An exposed β-sheet poses a two-part chemical problem: its edge strands offer backbone hydrogen bonds that demand precise geometry, while its face offers a shallow mix of greasy, aromatic and charged side chains. The sheet here belongs to an EF-Tu/IF-2/RF-3 family GTPase from Pseudomonadota, possibly a single domain of it, and the binder is a 75-residue miniprotein. The structures and all effects on binding are a prediction model's educated guesses, not measurements.

Target sequence: RPSSDDAPFAALAFKLATDLFVGNLTFIRVYSGVLKSGDAVYNPVKGKKERVGRIVQMHANKRDDIKEVRAGDIAACIGL

Starting binder: RLERFRAGIVVDPGGAREANYERLAREYRPRFRALARRMERIAARGDLDAAEREREFERVIEEGMRLLREMMRRQ

The predicted pose of the binder on its target:
């Protein structure tokens, strides 16, 4: 099958957190493909297309904005 | 700040593929819900230190990734 760069985006969403300032954070682990800030994704459980806003990489004591997340990575998405 | 454990998926949008993703998501939902319940149980255990808890979460997440792989193979 195609390489991971050509694979369709798919990710496991495993946690929701509500943040007072940024709103809902959806934690994902990417299985295949690449997700970029601003991309549209499909949530087949809700039956809705959603647009990813900011993507943050979460460390124990800080949040770093990142522009993309790739297979194997864990990140939190704002806007889902 | 509120936290909830869930197991779900997000995928490329893609017109006709969306109906396939919806059908498969319905089929796999009970298994993903069971994974979320397992994560909640791990989070509630008082007998684990932080490293042990992280390893247990990783095992559940790895199982979720295997389920997602199976779904993606089925289109």
């Amino acid at each position: 099958r195609p390489s991971s760069d050509d694979a369709p985006f798919a990710a496991l969403a495993f946690k929701l957190a509500t943040d007072l300032f940024v709103g809902n954070l959806t934690f994902i682990r990417v299985y295949s493909g690449v997700l970029k800030s601003g991309d549209a994704v499909y949530n087949p459980v809700k039956g809705k297309k959603e647009r990813v806003g900011r993507i943050v990489q979460m460390h124990a004591n800080k949040r770093d904005d990142i522009k993309e997340v790739r297979a194997g990575d864990i990140a939190a998405c704002i806007g889902l | 700040r509120l936290e909830r454990f869930r197991a779900g998926i997000v995928v490329d949008p893609g017109g006709a593929r969306e109906a396939n993703y919806e059908r498969l998501a319905r089929e796999y939902r009970p298994r993903f819900r069971a994974l979320a319940r397992r994560m909640e149980r791990i989070a509630a255990r008082g007998d684990l230190d932080a490293a042990e808890r992280e390893r247990e979460f990783e095992r559940v997440i790895e199982e979720g990734m295997r389920l997602l792989r199976e779904m993606m193979r089925r289109q």

The binder's two short strands pair with the target's backbone around Phe9 to Thr18 and at Tyr42. Its first helix lies over the target's Tyr42 and Pro44, and its second covers Leu12, Phe14 and Tyr31. Edits always refer to the binder. Each mutant is made from and compared with the baseline, meaning the best design so far.

The first mutant is Tyr21→Arg, in the first helix, where the tyrosine rests against the target's Pro44. It underperforms badly in silico. The arginine lies against the target's Tyr42 instead, and binder Glu18 and Glu22 lose their packing on Tyr42 and Pro44, respectively. Aromatic rings stack well on proline, and a flexible cation is probably a poor substitute.

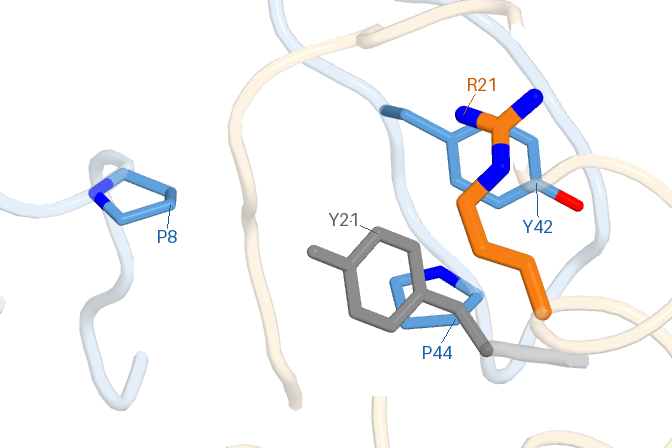
Tyr21→Arg by the target's Pro8, Tyr42 and Pro44, with the old side chain gray, the new one orange and target residues blue. Each close-up shows one of several predicted models, with close polar atoms joined by dashes; the text follows the consensus of the predictions, so the two can differ.

Pro13→Asp changes the loop after the second strand, where proline sits against the target's Ala40, Val41 and Lys49. Predicted binding is unchanged, so the baseline keeps proline. The aspartate only grazes those residues, which suggests that the proline's packing is dispensable, or that a negative charge near the lysine makes up for it.

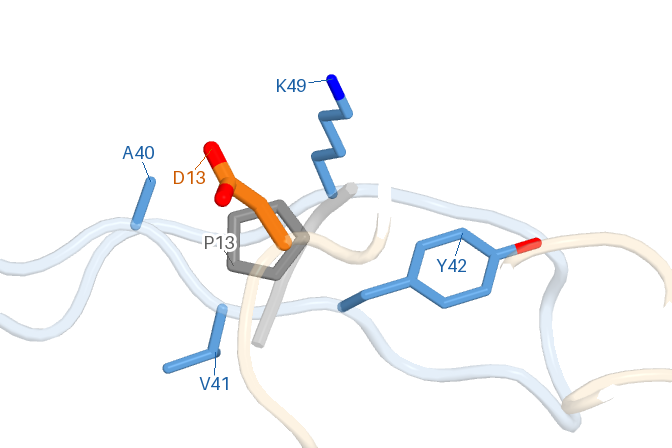
Pro13→Asp with the target's Ala40, Val41, Tyr42 and Lys49.

Next is Phe5→Tyr + Asp12→Phe + Pro13→Phe + Glu22→Leu. Phe5 lies on the target's Lys15, Asp12 touches Pro8 and pairs with the Phe9 backbone, Pro13 sits by Ala40, and Glu22 hydrogen-bonds to Tyr42. This mutant is predicted to bind far more weakly. The pose shifts: binder Ile9 replaces Gly8 as the partner of the target's Ala13, and binder Val10 loses its backbone bond to Ala11. Two adjacent rings in the loop may push the strand out of register, though no edit is isolated.

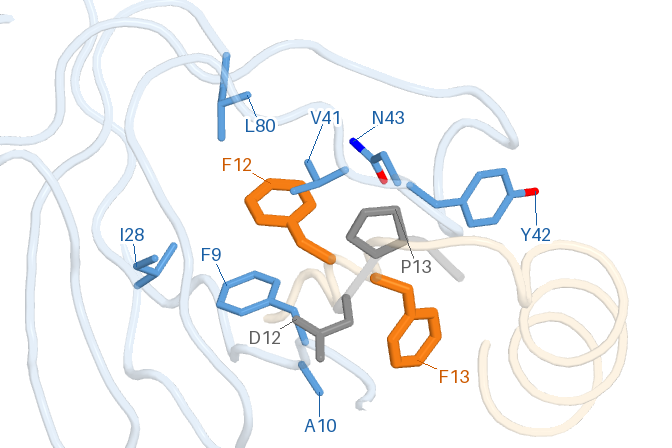
Asp12→Phe and Pro13→Phe near the target's Phe9, Val41 and Tyr42, with the old binder laid onto the new pose.

Leu68→Met alters a second-helix residue nestled among the target's Ala10, Ala11, Leu12 and Tyr31. Predicted binding is improved, and Met68 joins the baseline. Methionine touches the same four residues, so the contacts alone don't explain the gain. An unbranched, flexible chain may settle more easily onto this shallow patch.

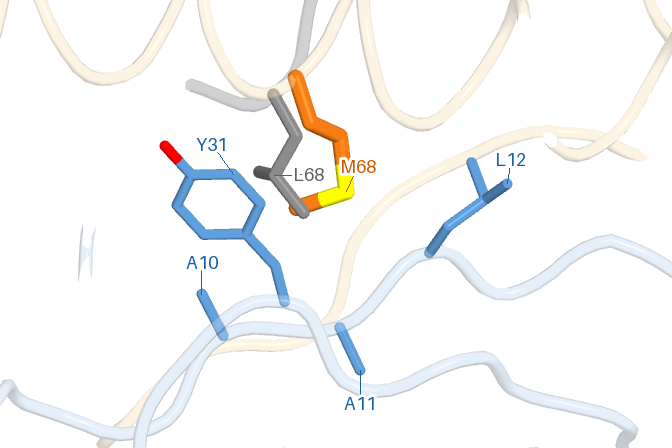
Leu68→Met among the target's Ala10, Ala11, Leu12 and Tyr31.

Val11→Ile adds one carbon on the second strand, where valine touches the target's Ala10 and Tyr42 and pairs with the Tyr42 backbone. The edit is predicted to weaken binding sharply. Isoleucine keeps the backbone bond but loses the packing on Tyr42, and neighboring binder Asp12 comes away from Pro8. With these neighbors, the extra bulk seems to disturb how the strand's end sits.

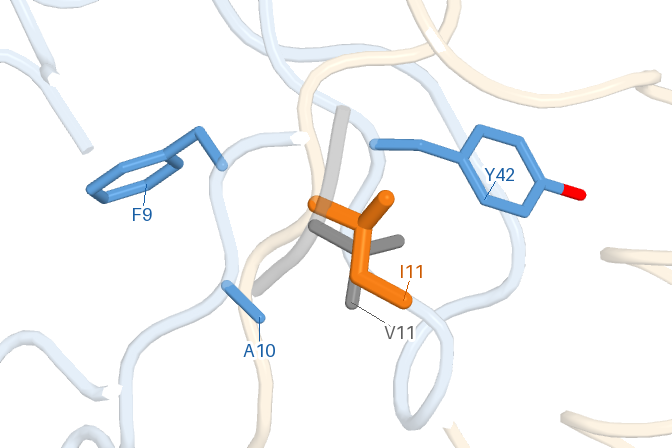
Val11→Ile beside the target's Phe9, Ala10 and Tyr42.

Val10→Thr + Val11→Met + Met39→Phe + Glu62→Tyr spans the second strand and both helices. Val10 touches the target's Phe9 and Val41, Val11 its Ala10 and Tyr42, and Met39 its Phe14, while Glu62 forms a salt bridge with target Arg29. Predicted binding is greatly reduced. The model finds no reliable placement for the binder, leaving no contacts to interpret. A hydroxyl at greasy position 10 is one suspect among several.

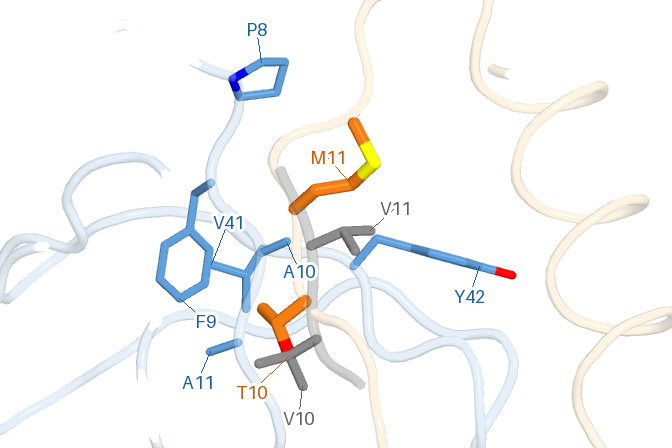
Val10→Thr and Val11→Met with the target's Phe9, Ala10, Val41 and Tyr42.

In Phe5→Tyr + Ala7→Met + Val11→Ile + Asp12→Gln, the outgoing Phe5 lies on the target's Lys15, Ala7 skims Ala13 and Phe14, Val11 meets Ala10 and Tyr42, and Asp12 meets Pro8 and Phe9. The combination outperforms the baseline in silico, and all four edits carry forward. Tyr5 stays on the lysine, Met7 reaches the target's Leu12, and Gln12 adds a hydrogen bond to the Phe9 backbone. Ile11, so costly alone, now keeps its packing on Tyr42. Its effect apparently depends on its surroundings, and the credit belongs to the set.

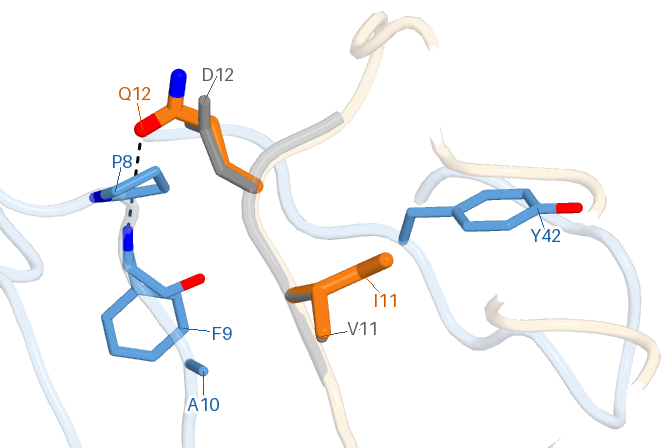
Val11→Ile and Asp12→Gln with the target's Pro8, Phe9, Ala10 and Tyr42.

Arg6→Asp reverses a charge on the first strand, where arginine lies along the target's Leu16. The mutant is predicted to bind about as tightly as before and is not kept. Aspartate gives up the leucine and merely brushes the target's Ala13 to Lys15, so neither the charge nor that packing looks essential.

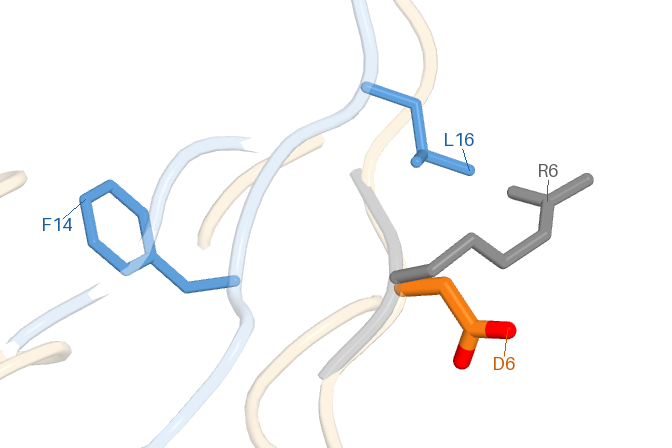
Arg6→Asp near the target's Phe14 and Leu16.

Then comes Arg6→Lys + Val10→Ala + Arg29→Gln + Met65→Phe. Arg6 lies on the target's Leu16, Val10 touches Phe9, Ala11 and Val41, the binder's Arg29 grazes Val45, and Met65 covers target Leu12, Arg29 and Tyr31. Predicted binding is reduced. Lys6 and Gln29 behave much like their predecessors, and Phe65 adds the target's Val30, though binder Met39 leaves Phe14. Alanine at position 10 keeps only its backbone bond, and the space it leaves empty is a plausible, unproven cause.

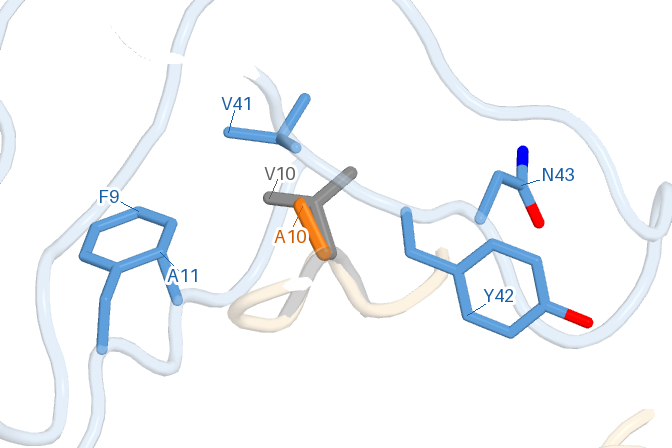
Val10→Ala with the target's Phe9, Ala11, Val41 and Asn43.

Pro13→Leu returns to the loop residue facing the target's Ala40, Val41 and Lys49. This one is predicted to bind much more weakly. Leucine actually gains a backbone bond to Ala40 and packing on Tyr42, but binder Val10, Gln12 and Tyr21 lose their hold on Ala11, Pro8 and Pro44, respectively. Since aspartate was tolerated, the likelier trouble is a large hydrophobic group wedging in and displacing other contacts, rather than the loss of proline.

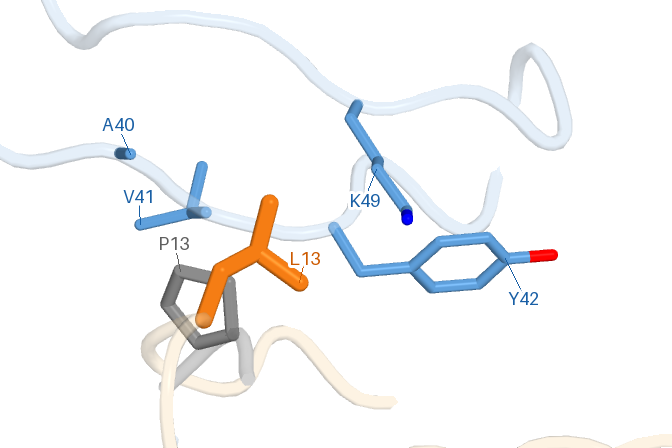
Pro13→Leu against the target's Ala40, Val41, Tyr42 and Lys49.

Glu22→Leu replaces a first-helix glutamate that hydrogen-bonds to the target's Tyr42 and touches both it and Pro44. The mutant underperforms in silico. Leucine still meets the tyrosine but cannot hydrogen-bond to it, and it misses Pro44. Binder Gln12 also trades its backbone pairing with Phe9 for a bond to the target's Asp39. The glutamate's polar tip probably helps position the helix.

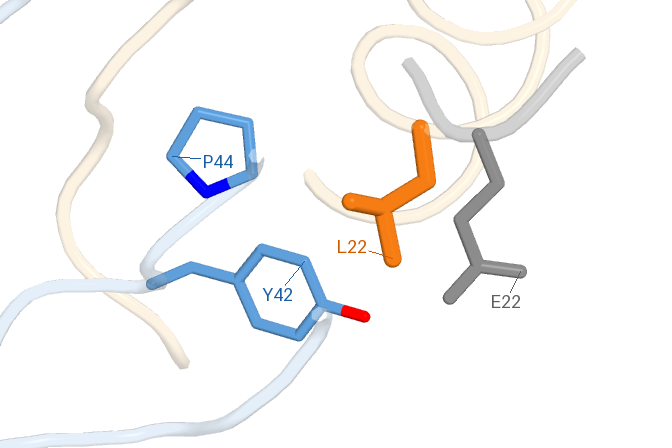
Glu22→Leu beside the target's Tyr42 and Pro44.

Glu3→Arg + Tyr21→Phe + Glu62→Ala + Met65→Val involves a salt bridge to the target's Lys15, the ring on Pro44, a glancing contact with target Arg29, and the methionine over Leu12 and Tyr31, in that order. Predicted binding drops steeply, and no trustworthy pose emerges. Putting arginine next to a lysine and shortening a central hydrophobic residue could both hurt, but their effects cannot be separated.

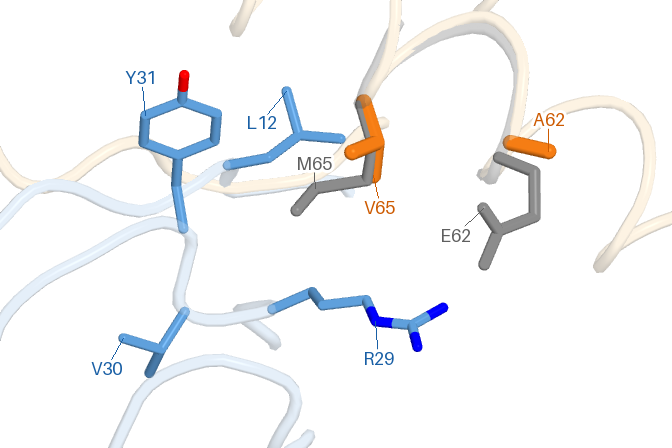
Met65→Val and Glu62→Ala by the target's Leu12, Arg29 and Tyr31, with the mutant laid onto the earlier design's pose.

Glu62→Thr changes that second-helix glutamate alone, which in this baseline only skirts the target's Arg29. Predicted binding holds steady, and the baseline stands. Threonine is just as marginal a contact, so the negative charge seems to contribute little.

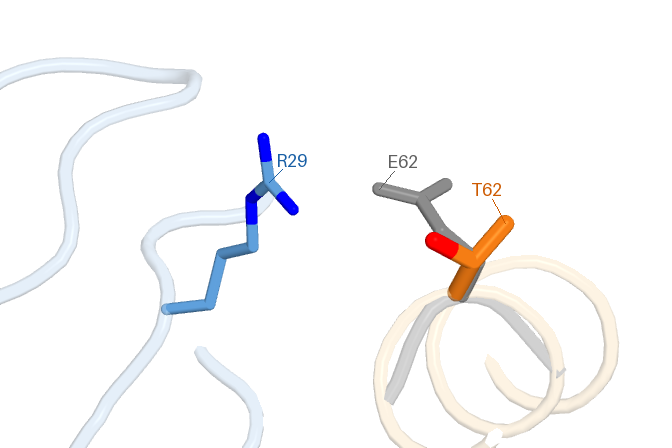
Glu62→Thr near the target's Arg29.

In Arg6→Trp + Met7→Tyr + Ala25→Trp + Ile61→Lys, the old residues touch the target's Leu16, Leu12, Pro44 and Phe14, respectively. Together the edits are predicted to weaken binding. Trp6 adds the target's Ala13 and Tyr7 adds Phe14, but Trp25 sits on Val45 instead of Pro44. Lys61 brings a charge to Phe14, which binder Met39 no longer touches. Crowding or that charge may outweigh the added aromatic surface.

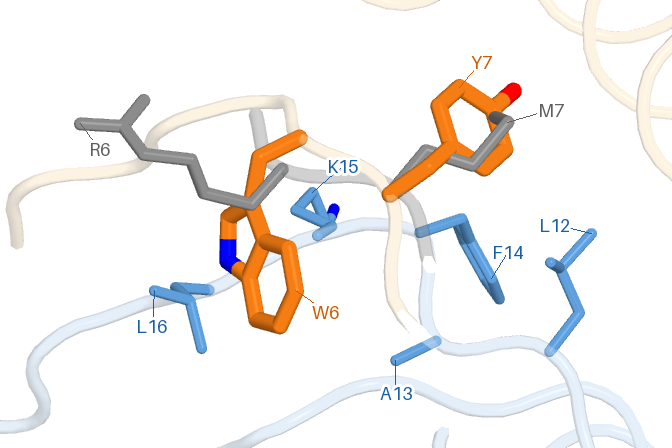
Arg6→Trp and Met7→Tyr along the target's Leu12 to Leu16.

Met7→Ala + Val10→Asp + Glu22→Ala + Met68→Leu alters the residues on the target's Leu12, on Phe9 and Val41, on Tyr42, and on the patch from Ala10 to Leu12. The mutant falls far short of the baseline in silico and has no dependable pose. Burying a carboxylate at position 10 would be costly, although the mutant also loses the Glu22 hydrogen bond and undoes two adopted edits.

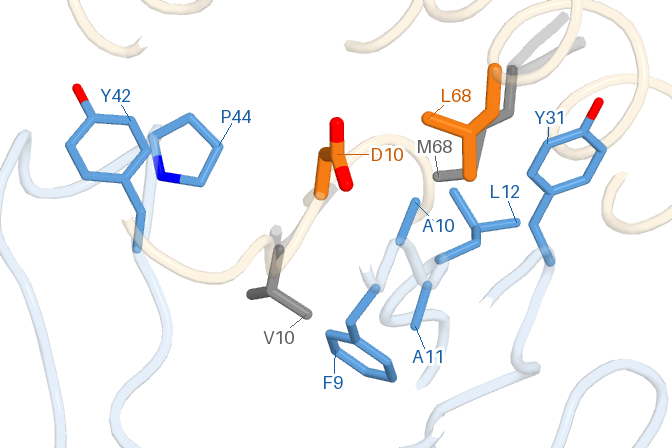
Val10→Asp and Met68→Leu with the target's Phe9, Ala11, Leu12 and Tyr31.

With Leu2→Val + Arg4→Leu + Met39→Leu + Glu62→Gln, the first two positions pair with the backbone of the target's Thr18 and Leu16, Met39 touches Phe14, and Glu62 grazes target Arg29. Predicted binding is reduced. All those contacts survive, and binder Arg6 even regains a backbone bond to Phe14, so the contacts offer no explanation.

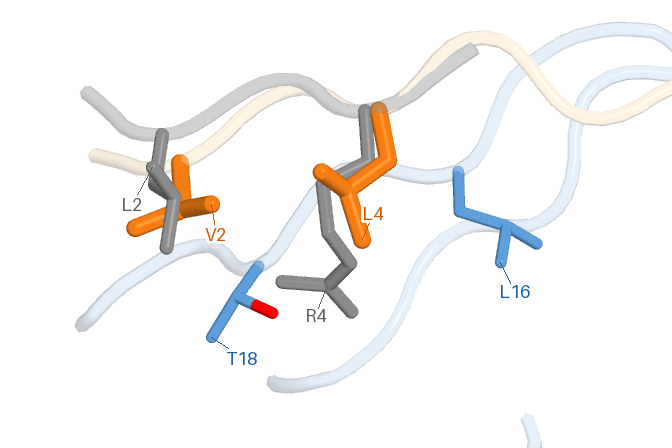
Leu2→Val and Arg4→Leu beside the target's Leu16 and Thr18.

Arg6→Gly + Ile11→Val + Gln12→Asp + Met68→Leu removes the side chain on the target's Leu16 and restores the starting residues facing Tyr42, Phe9 and Tyr31. Predicted binding is essentially unchanged, and the edits are not adopted. Gly6 pairs with the Phe14 backbone, the restored residues keep their contacts, and binder Glu18 forms a salt bridge with the target's Lys49. Such gains may offset giving up Met68. Asp12 makes the same bonds to Phe9 as glutamine does, so these are not unique to the amide.

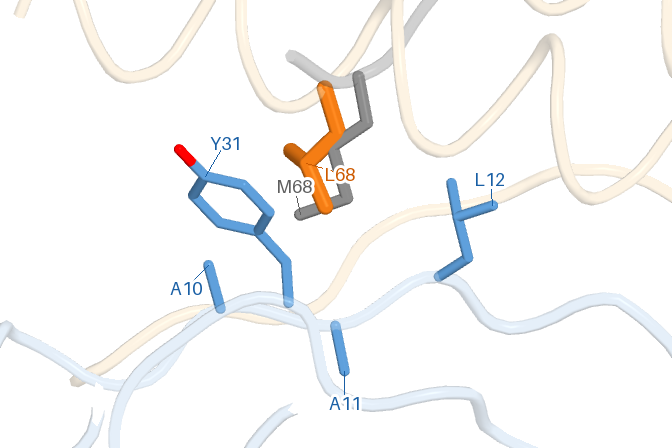
Met68→Leu among the target's Ala10, Ala11, Leu12 and Tyr31.

Val10→Leu lengthens the second-strand residue that touches the target's Phe9, Ala11 and Val41. The mutant is predicted to bind more tightly and becomes the baseline. Leucine keeps the backbone bond to Ala11 and the packing on Val41, and reaches Asn43 while giving up packing on Phe9 and Ala11. It probably fills the space between the target's strands better. That fits the poorer predictions with threonine, alanine and aspartate here, though each of those came with other edits.

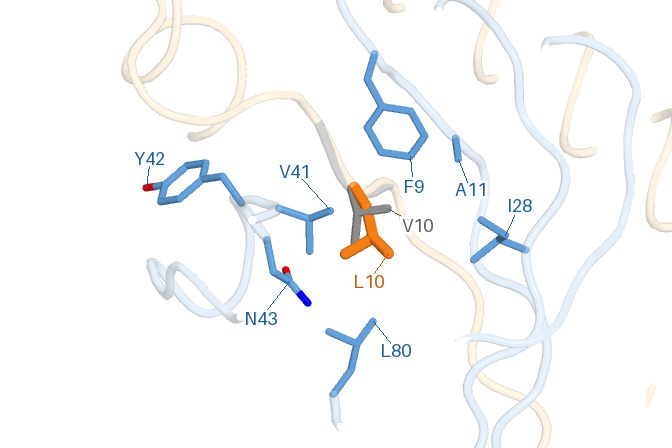
Val10→Leu with the target's Phe9, Ala11, Val41 and Asn43.

That makes the best design overall Phe5→Tyr + Ala7→Met + Val10→Leu + Val11→Ile + Asp12→Gln + Leu68→Met. It outperforms the starting binder by a wide margin in silico, with a confidently modelled interface.

Final binder: RLERYRMGILIQPGGAREANYERLAREYRPRFRALARRMERIAARGDLDAAEREREFERVIEEGMRLMREMMRRQ

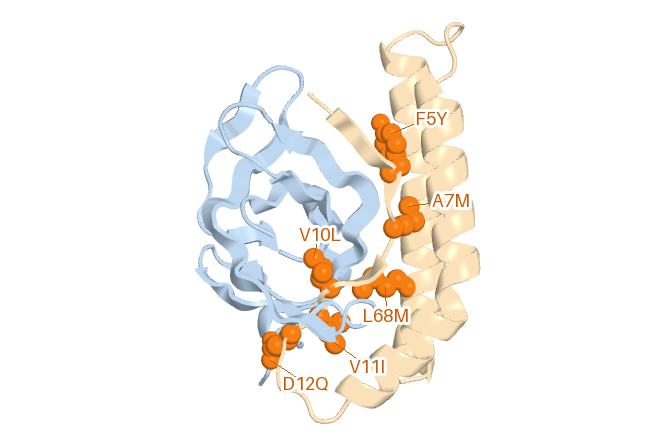
The whole final complex, with the target pale blue, the binder pale orange and side chains that differ from the start as orange spheres.

For this target, the predictions favor intact backbone pairing: binder positions 2 to 12 along the target's Thr18 back to Phe9, with position 11 also bonding to Tyr42. They favor leucine at 10, reaching the target's Val41 and Asn43, and methionine at 68, over Ala10 to Leu12 and Tyr31. Less directly, they support hydrophobic residues at 7, 39, 61 and 65 to cover the target's Leu12 and Phe14. At its Tyr42 and Pro44, they prefer tyrosine at binder position 21 and a hydrogen-bonding glutamate at 22. Position 11 takes valine, or isoleucine with suitable neighbors, while 6 and 62 look forgiving.

The predictions disfavor large hydrophobic residues at 13, arginine at 21, leucine at 22 and, more tentatively, small or polar residues at 10. Extra contacts at one position are not expected to strengthen binding if they unseat the strand or the helices around it.